# Tuning a minibinder against an ABM domain protein

The target was a bacterial ABM domain-containing protein.

Target sequence: MHAMIQWKVKPDQVETELELLAAVYEELQQREPGNLDYSTFQLDDKVSFIAFANMPKGLGVLGDLAAFQLYRSTLDDRCEQTPSVTVLREVGLYTSVPRRFG

Starting binder: NNEEEEEEFLELRKDFLEEVRELEKLLKKRGSKVSKEERREFERILSSARRRLKKAKNAEDVLKLEYKYNPEFYRIKKVLEQ

Structure prediction before any mutation:
């Protein structure tokens, strides 16, 4: 399932948001879970964020990360606009990362 | 197509309901490990999730519920499994 998540943080919470997101991506790089493509973007206004997630097995893969739980459990309190979720249908994909088996 | 979308919705709803059921079983089995107030809070959270899931009309509704309840479900599980 592909989703887009959008939110806006309070201006004085942006540094905290970025620190918590960095911890999430650090844990992801350590654990290298399957069944997840996850990217997060800050917009030019500095306070608006968009994430894209491909989760074929649902949210559990993110939910099992301690850093994600801290990030998500405190997120609404940091927000001027709390997250909205939109389900997406993939209509095309290209990546430049080759798979290696040897 | 509409049949494929409906099947995806029903599978997501089933999976979310199964998670709620597993947490309800865990609460029944290990609920004496927490205060009566915390047990009642966990019961209220799970009951609310069930009620809202019954009103879900499509996959987007279910995903919104998953995203909303994930931190609460994680907390319930973590507390009861310690």
């Amino acid at each position: 399932m592909h989703a887009m998540i959008q939110w806006k943080v309070k201006p004085d919470q942006v540094e905290t948001e970025l620190e918590l997101l960095a911890a999430v991506y650090e844990e992801l790089q350590q654990r290298e879970p399957g069944n997840l493509d996850y990217s997060t973007f800050q917009l030019d206004d500095k306070v608006s964020f968009i994430a894209f997630a491909n989760m074929p097995k649902g949210l559990g893969v993110l939910g099992d990360l301690a850093a994600f739980q801290l990030y998500r459990s405190t997120l609404d309190d940091r927000c001027e606009q709390t997250p909205s979720v939109t389900v997406l249908r993939e209509v095309g994909l290209y990546t430049s990362v080759p798979r290696r088996f040897g | 197509n509409n049949e494929e979308e409906e099947e995806e919705f029903l599978e997501l709803r089933k999976d979310f309901l199964e998670e709620v059921r597993e947490l309800e079983k865990l609460l029944k089995k290990r609920g004496s490990k927490v205060s009566k107030e915390e047990r009642r809070e966990f019961e209220r959270i799970l009951s609310s999730a069930r009620r809202r899931l019954k009103k879900a009309k499509n996959a987007e509704d279910v995903l919104k519920l998953e995203y909303k309840y994930n931190p609460e479900f994680y907390r319930i599980k973590k507390v009861l499994e310690q």

All structures and binding effects here were predicted by computer rather than measured.

## Trial 1: E66Q and Y74S

We began on the binder's third helix, where Glu66 rested against target Leu59 and Tyr74 against target Gln69. With E66Q and Y74S, predicted binding improved greatly, and this design became the running best.

Gln66 kept the Leu59 contact and added a hydrogen bond to its backbone. Ser74 hydrogen-bonded to target Asp64 and the backbone of target Gly63. These bonds probably helped, though the pair alone could not tell us how to divide the credit.

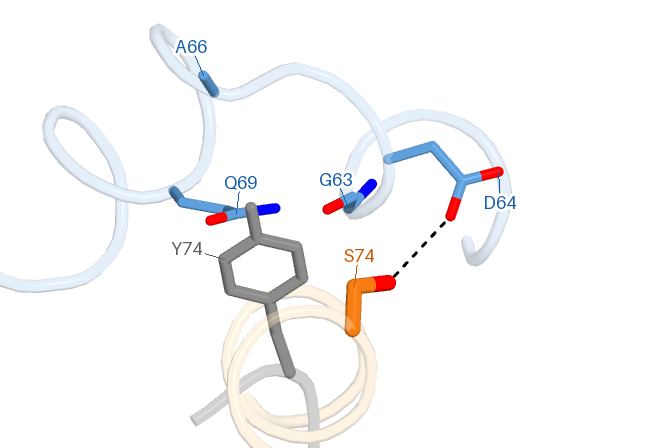
Y74S beside target Gly63, Asp64 and Gln69, with the old side chain gray, the new one orange and target residues blue. Each close-up shows one of several predicted models, with close polar atoms joined by dashes; the text follows the consensus of the predictions, so the two can differ.

## Trial 2: R75F

Here we examined R75F, at a binder arginine that only grazed target Gln69. Modelled binding was sharply diminished, and the change was dropped.

Phe75 found no lasting partner, while binder Lys68 lost touch with target Arg72, and binder Pro71 with target Gly63. The helix may have shifted, but the contacts did not explain so large an effect.

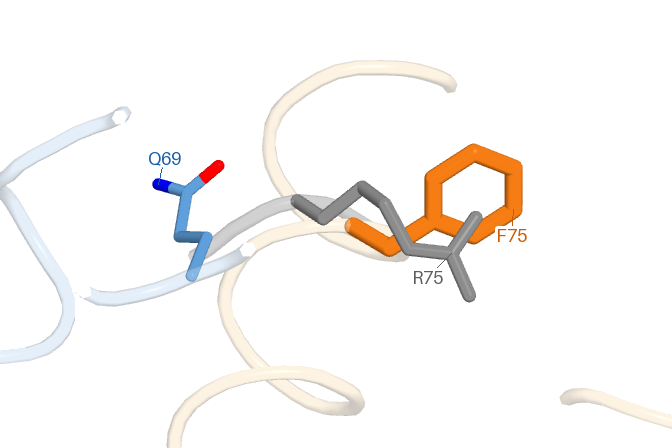
R75F near target Gln69.

## Trial 3: A59L and E60R

Binder Ala59 hardly reached target Val87. Its neighbour Glu60 lay against target Thr86 and Val87, hydrogen-bonding to the latter's backbone. Once A59L and E60R were in the sequence, expected affinity was about the same, and neither was kept.

The new leucine packed against target Met1 and Val87, while the arginine moved to target Val85 without the backbone bond. A gain may have cancelled a loss.

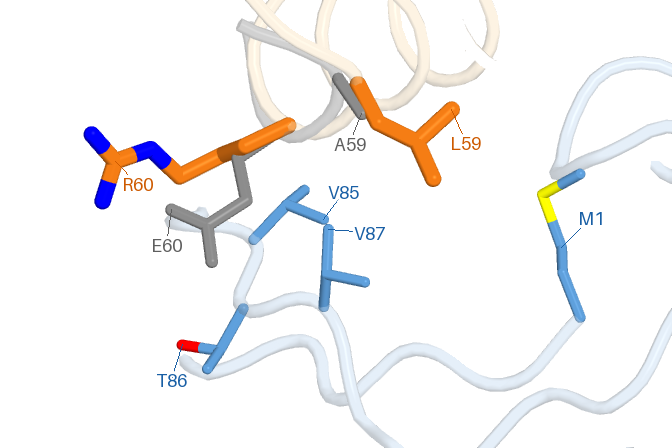
A59L and E60R with target Met1, Val85, Thr86 and Val87.

## Trial 4: N70D

Binder Asn70 sat against Gly60, in a target helix. After N70D, predicted binding was reduced, so the running best stood.

Asp70 leaned on target Leu59 instead, and the binder lost contacts with target Met1, Val85 and Val87. Aspartate is nearly asparagine's shape, so the likely trouble was a negative charge beside a nonpolar patch.

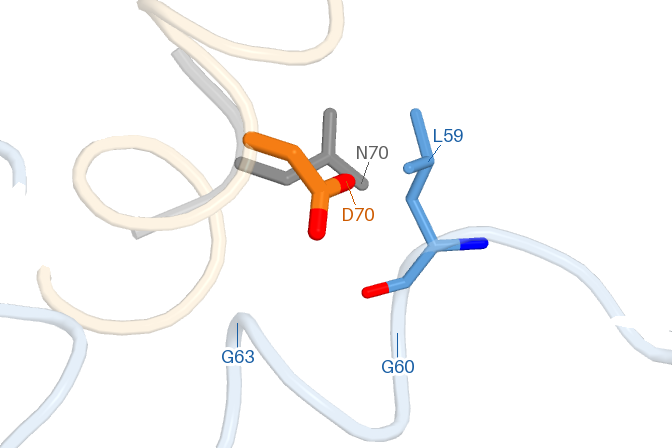
N70D beside target Leu59, Gly60 and Gly63.

## Trial 5: L12E and K68A

Leu12, on the binder's first helix, touched target Met1. Binder Lys68 formed a salt bridge with target Asp76 and lay against Arg72, despite their like charges. With L12E and K68A, computed affinity fell far below the running best, and both were discarded.

Glu12 scarcely met Met1, and Ala68 only brushed Arg72, with no salt bridge. Either loss could have been responsible.

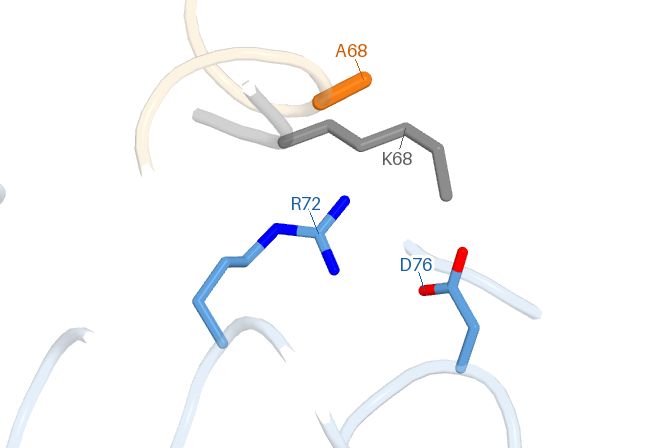
K68A opposite target Arg72 and Asp76.

## Trial 6: P71H

Binder Pro71 nestled among target Gly63, Phe68, Gln69 and Arg72. With P71H, predicted binding suffered, and proline stayed.

Histidine kept Gln69 and Arg72 and reached target Ser73, but gave up Gly63 and Phe68. Its larger, polar ring apparently could not settle where the compact proline had.

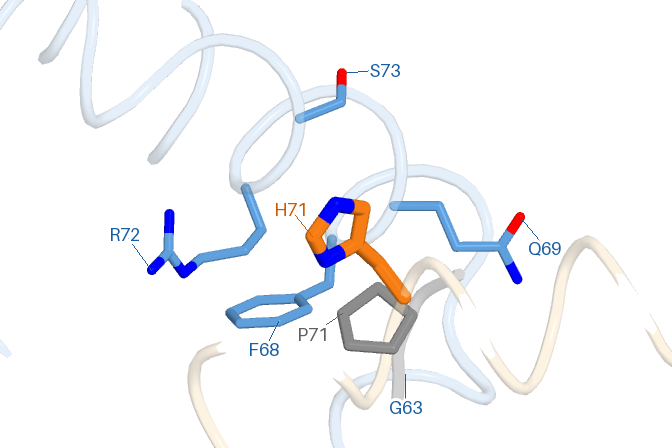
P71H among target Gly63, Phe68, Gln69, Arg72 and Ser73.

## Trial 7: E60D and P71A

Next we examined E60D and P71A, shortening the binder's glutamate at target Thr86 and Val87 and replacing the proline beside target Phe68. Modelled binding was greatly diminished, and the pair was set aside.

Asp60 preserved the Val87 backbone bond but lost its packing there, and Ala71 touched only target Gln69. The lost proline contacts looked the likelier cause, though neither change was tested alone.

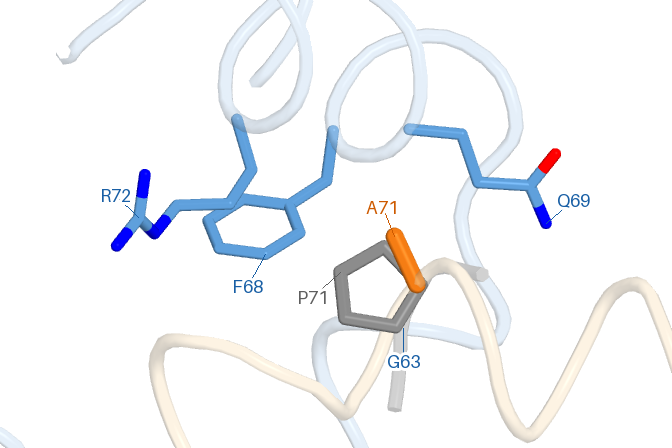
P71A facing target Gly63, Phe68, Gln69 and Arg72.

## Trial 8: L12F

We returned to binder Leu12 and its contact with target Met1. Once L12F was in place, expected affinity was lower, so leucine remained.

Phe12 still touched Met1, but binder Glu8 no longer did, and binder Tyr67 traded target Leu59 for Val85. The rigid ring may have nudged the helices out of position.

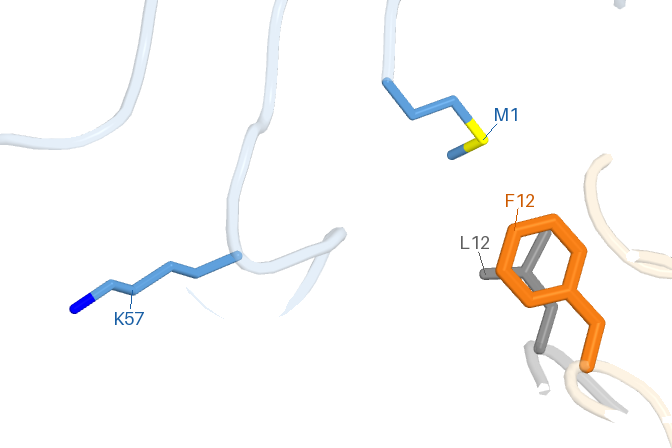
L12F near target Met1 and Lys57.

## Trial 9: E60R

Now E60R came alone, replacing the binder glutamate that held the backbone of target Val87. Predicted binding was reduced, and the change was not kept.

Arginine again touched only target Val85. A carboxylate can accept a hydrogen bond from a backbone NH and arginine's side chain cannot, which probably explained the cost. It also suggested that A59L had compensated in trial 3.

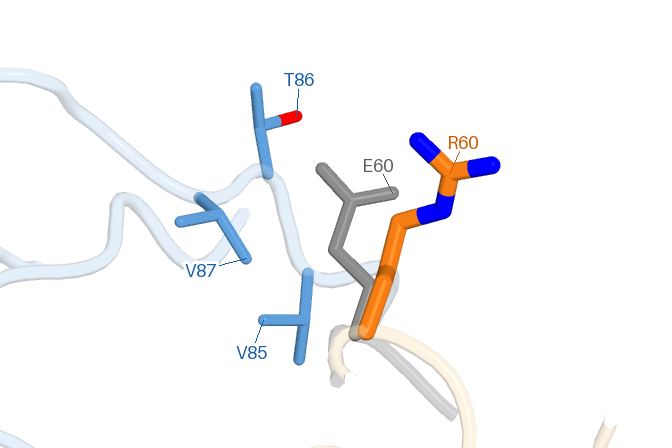
E60R along target Val85, Thr86 and Val87.

## Trial 10: E60L

E60L put a hydrophobic side chain in place of that same glutamate, beside target Thr86 and Val87. Computed affinity dropped far below the running best, which stayed unchanged.

No reliable binding arrangement emerged, so there were no new contacts to read. Leucine cannot supply the glutamate's hydrogen bond, and this stretch of target strand seemed to need a polar partner.

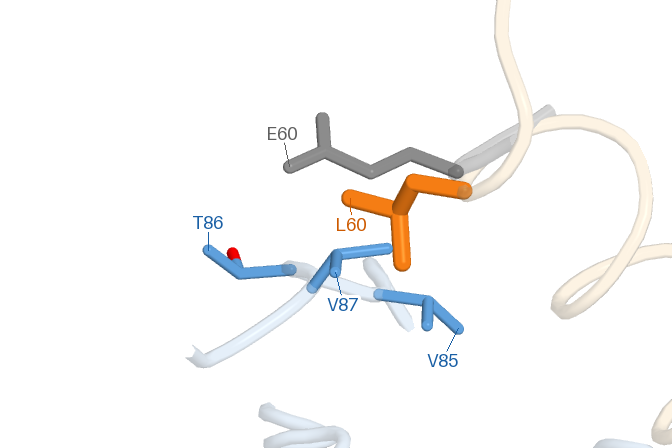
E60L laid onto the earlier design's pose, beside target Val85, Thr86 and Val87.

## Trial 11: L53S and P71G

Leu53, in the binder's second helix, had no regular contact with the target, whereas binder Pro71 sat against target Gly63, Phe68, Gln69 and Arg72. With L53S and P71G, predicted binding suffered badly, and both were dropped.

Ser53 also stayed clear of the target. Gly71 only skimmed Gln69, and binder Lys68 lost its salt bridge to target Asp76. Removing the ring was the obvious suspect, although L53S could have loosened the binder's fold.

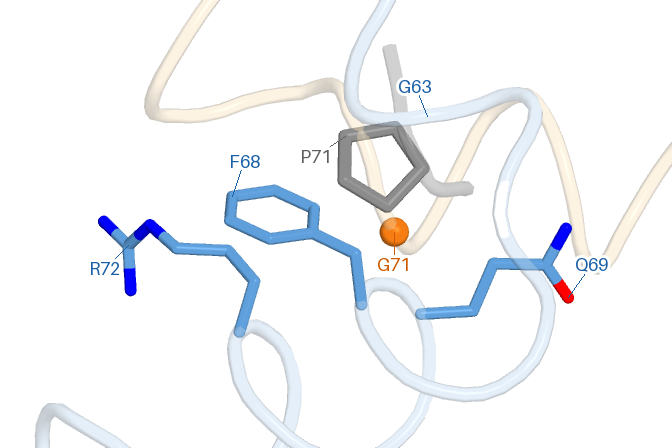
P71G opposite target Gly63, Phe68, Gln69 and Arg72.

## Trial 12: P71G

Here we examined P71G by itself, removing the binder's ring from beside target Gly63 and Phe68. Modelled binding was again greatly diminished, and proline was retained.

Glycine made only glancing contact with target Gln69, Arg72 and Ser73, and binder Glu60 lost its bond to target Val87. So this change sufficed without L53S. Together with histidine, it suggested a hollow closely fitted to proline.

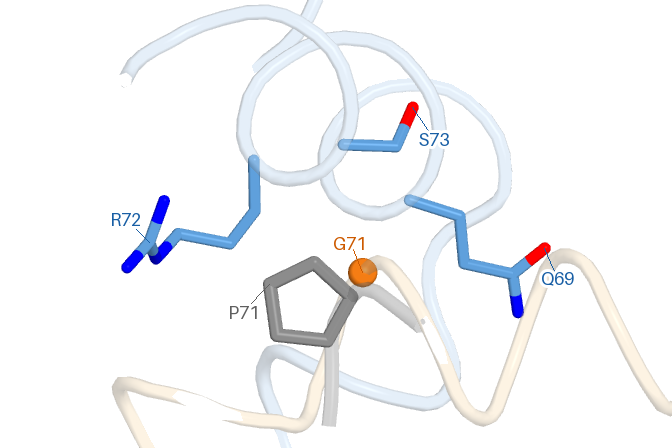
P71G with target Gln69, Arg72 and Ser73, the old binder laid onto the new pose.

## Trial 13: L12M

L12M offered another replacement for the binder leucine touching target Met1. Once it was in the sequence, expected affinity was essentially unchanged, and we stayed with leucine.

Met12 made the same contact and disturbed nothing else. Being hydrophobic and flexible, it could presumably adapt where phenylalanine could not.

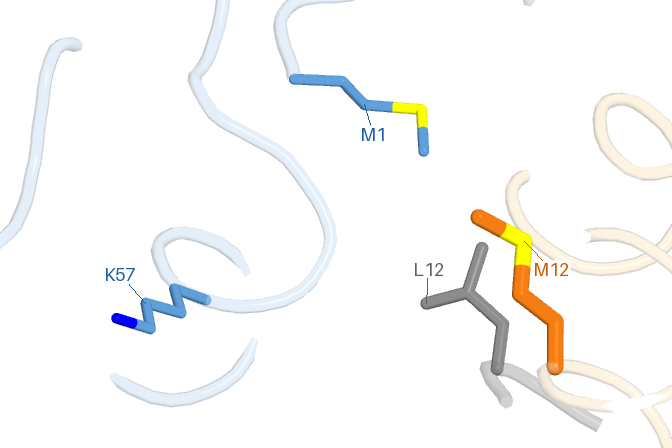
L12M near target Met1 and Lys57.

## Trial 14: L63F and Y67D

Binder Leu63 packed against target Met1, Gly58, Leu59 and Val85. One turn along, Tyr67 lay among target Ile5, Leu59, Phe68, Arg72 and Pro83, with a backbone hydrogen bond to Arg72. After L63F and Y67D, predicted binding was severely reduced, and neither was carried forward.

The variant could not be placed on the target with confidence. Putting a charge into that largely hydrophobic pocket was probably costly, but Phe63 might also have crowded its site.

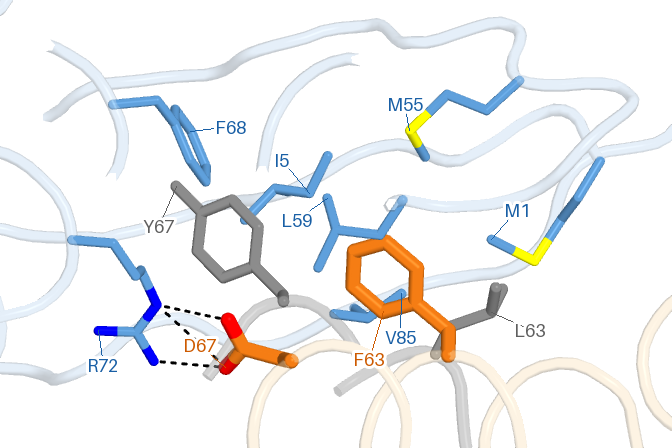
L63F and Y67D with target Met1, Ile5, Leu59, Phe68, Arg72 and Val85.

## Trial 15: N70S

N70S shortened the binder asparagine lying against target Gly60. Computed affinity rose relative to the running best, and this design took its place.

Ser70 kept the Gly60 contact. Binder Gln66 gained target Gly58 and a hydrogen bond to the backbone of target Lys57, and binder Tyr67 reached target Leu75. A small, neutral residue seemingly let the helix settle closer, something the charged aspartate had not offered.

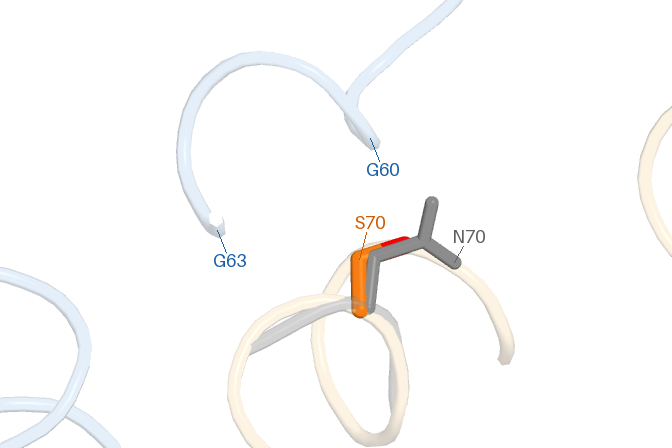
N70S beside target Gly60 and Gly63.

## Trial 16: K78Q

Binder Lys78, near the end of the third helix, had no consistent partner on the target. With K78Q, predicted binding was about the same, so lysine stayed.

Gln78 just brushed target Gln69. The position was probably too peripheral for this swap to matter.

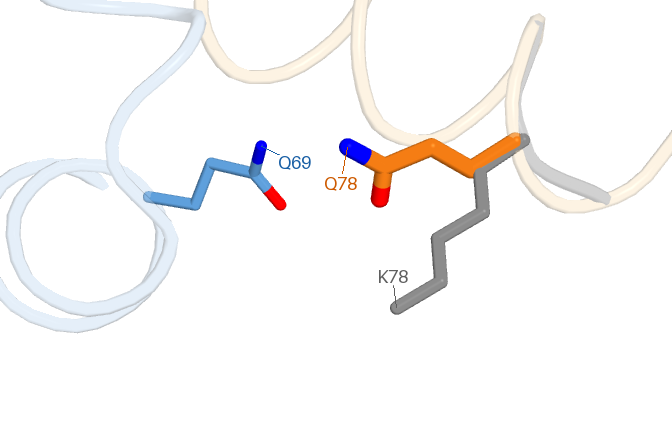
K78Q near target Gln69.

## Trial 17: Q66E

Here we examined Q66E, which restored the starting residue. Binder Gln66 had packed against target Gly58 and Leu59 and hydrogen-bonded to the backbones of Lys57 and Leu59. Modelled binding was diminished, and glutamine was kept.

Glu66 retained only the packing on Leu59. Glutamine's amide can donate hydrogen bonds to backbone carbonyls, while charged glutamate cannot. This reversal suggested that E66Q had supplied at least part of the gain in trial 1.

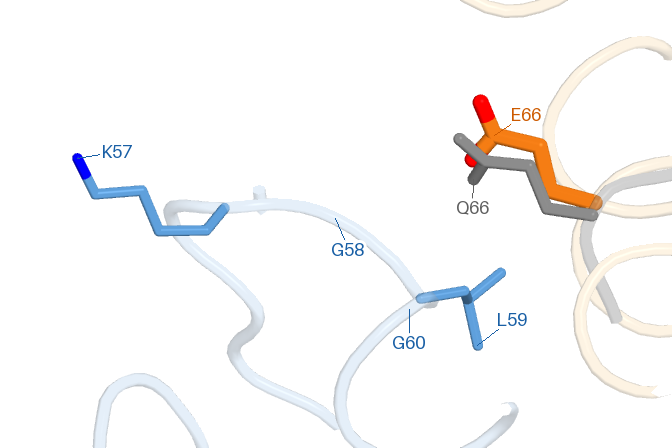
Q66E against target Lys57, Gly58, Leu59 and Gly60.

## Trial 18: K64Q and Y67F

Binder Lys64 made only light contact with target Pro83 and Val85, while binder Tyr67 filled its pocket, now including target Leu62 and Leu75. Once K64Q and Y67F were in the sequence, expected affinity was about level, and the running best stood.

Gln64 hydrogen-bonded to the backbones of Pro83 and Val85. Phe67 kept the backbone bond to target Arg72 and all the packing except Leu75. The ring seemed more important than its hydroxyl, though opposing effects could have been hidden.

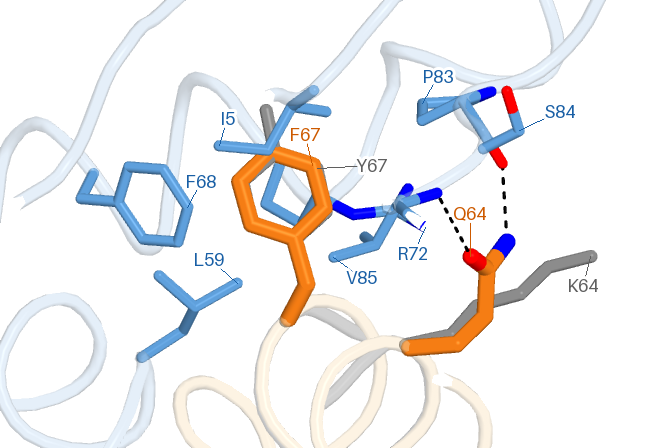
K64Q and Y67F with target Ile5, Leu59, Phe68, Arg72, Pro83 and Val85.

## What this target wants

The best design overall came from trial 15 and carried E66Q, N70S and Y74S. Its interface was predicted with confidence, and its computed binding was far better than at the start.

Final binder: NNEEEEEEFLELRKDFLEEVRELEKLLKKRGSKVSKEERREFERILSSARRRLKKAKNAEDVLKLQYKYSPEFSRIKKVLEQ

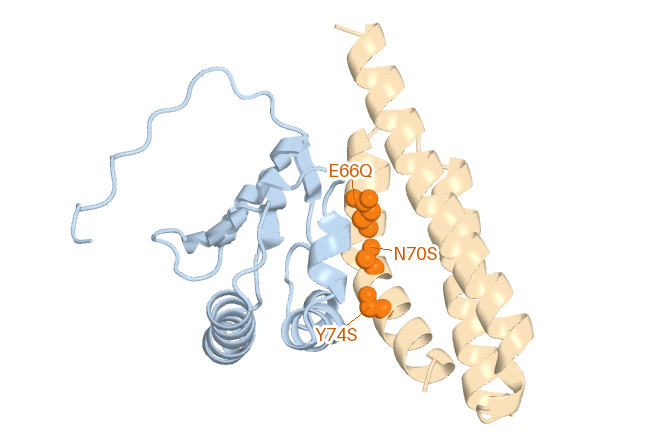
The final complex, with the target pale blue, the binder pale orange and the side chains changed from the start as orange spheres.

The predictions favored an interface carried by the binder's third helix. Its hydrophobic centre was Leu63, an aromatic ring at 67 in the pocket around target Ile5, Leu59 and Phe68, and a snug Pro71. On the first helix, leucine or methionine at 12 covered target Met1.

Around that centre, they favored polar side chains matched to the target's backbone: an acceptor at 60 for Val87, a donor at 66 for Lys57 and Leu59, and a small, neutral serine at 70 against Gly60. Binder Ser74, bonded to target Gly63 and Asp64, and binder Lys68, paired with target Asp76, also belonged to the favored design, though neither was tested alone.

They argued against negative charge at binder positions 66 and 70, and probably 67, against arginine or leucine at 60, against phenylalanine at 12 or 75, and against giving up the proline at 71.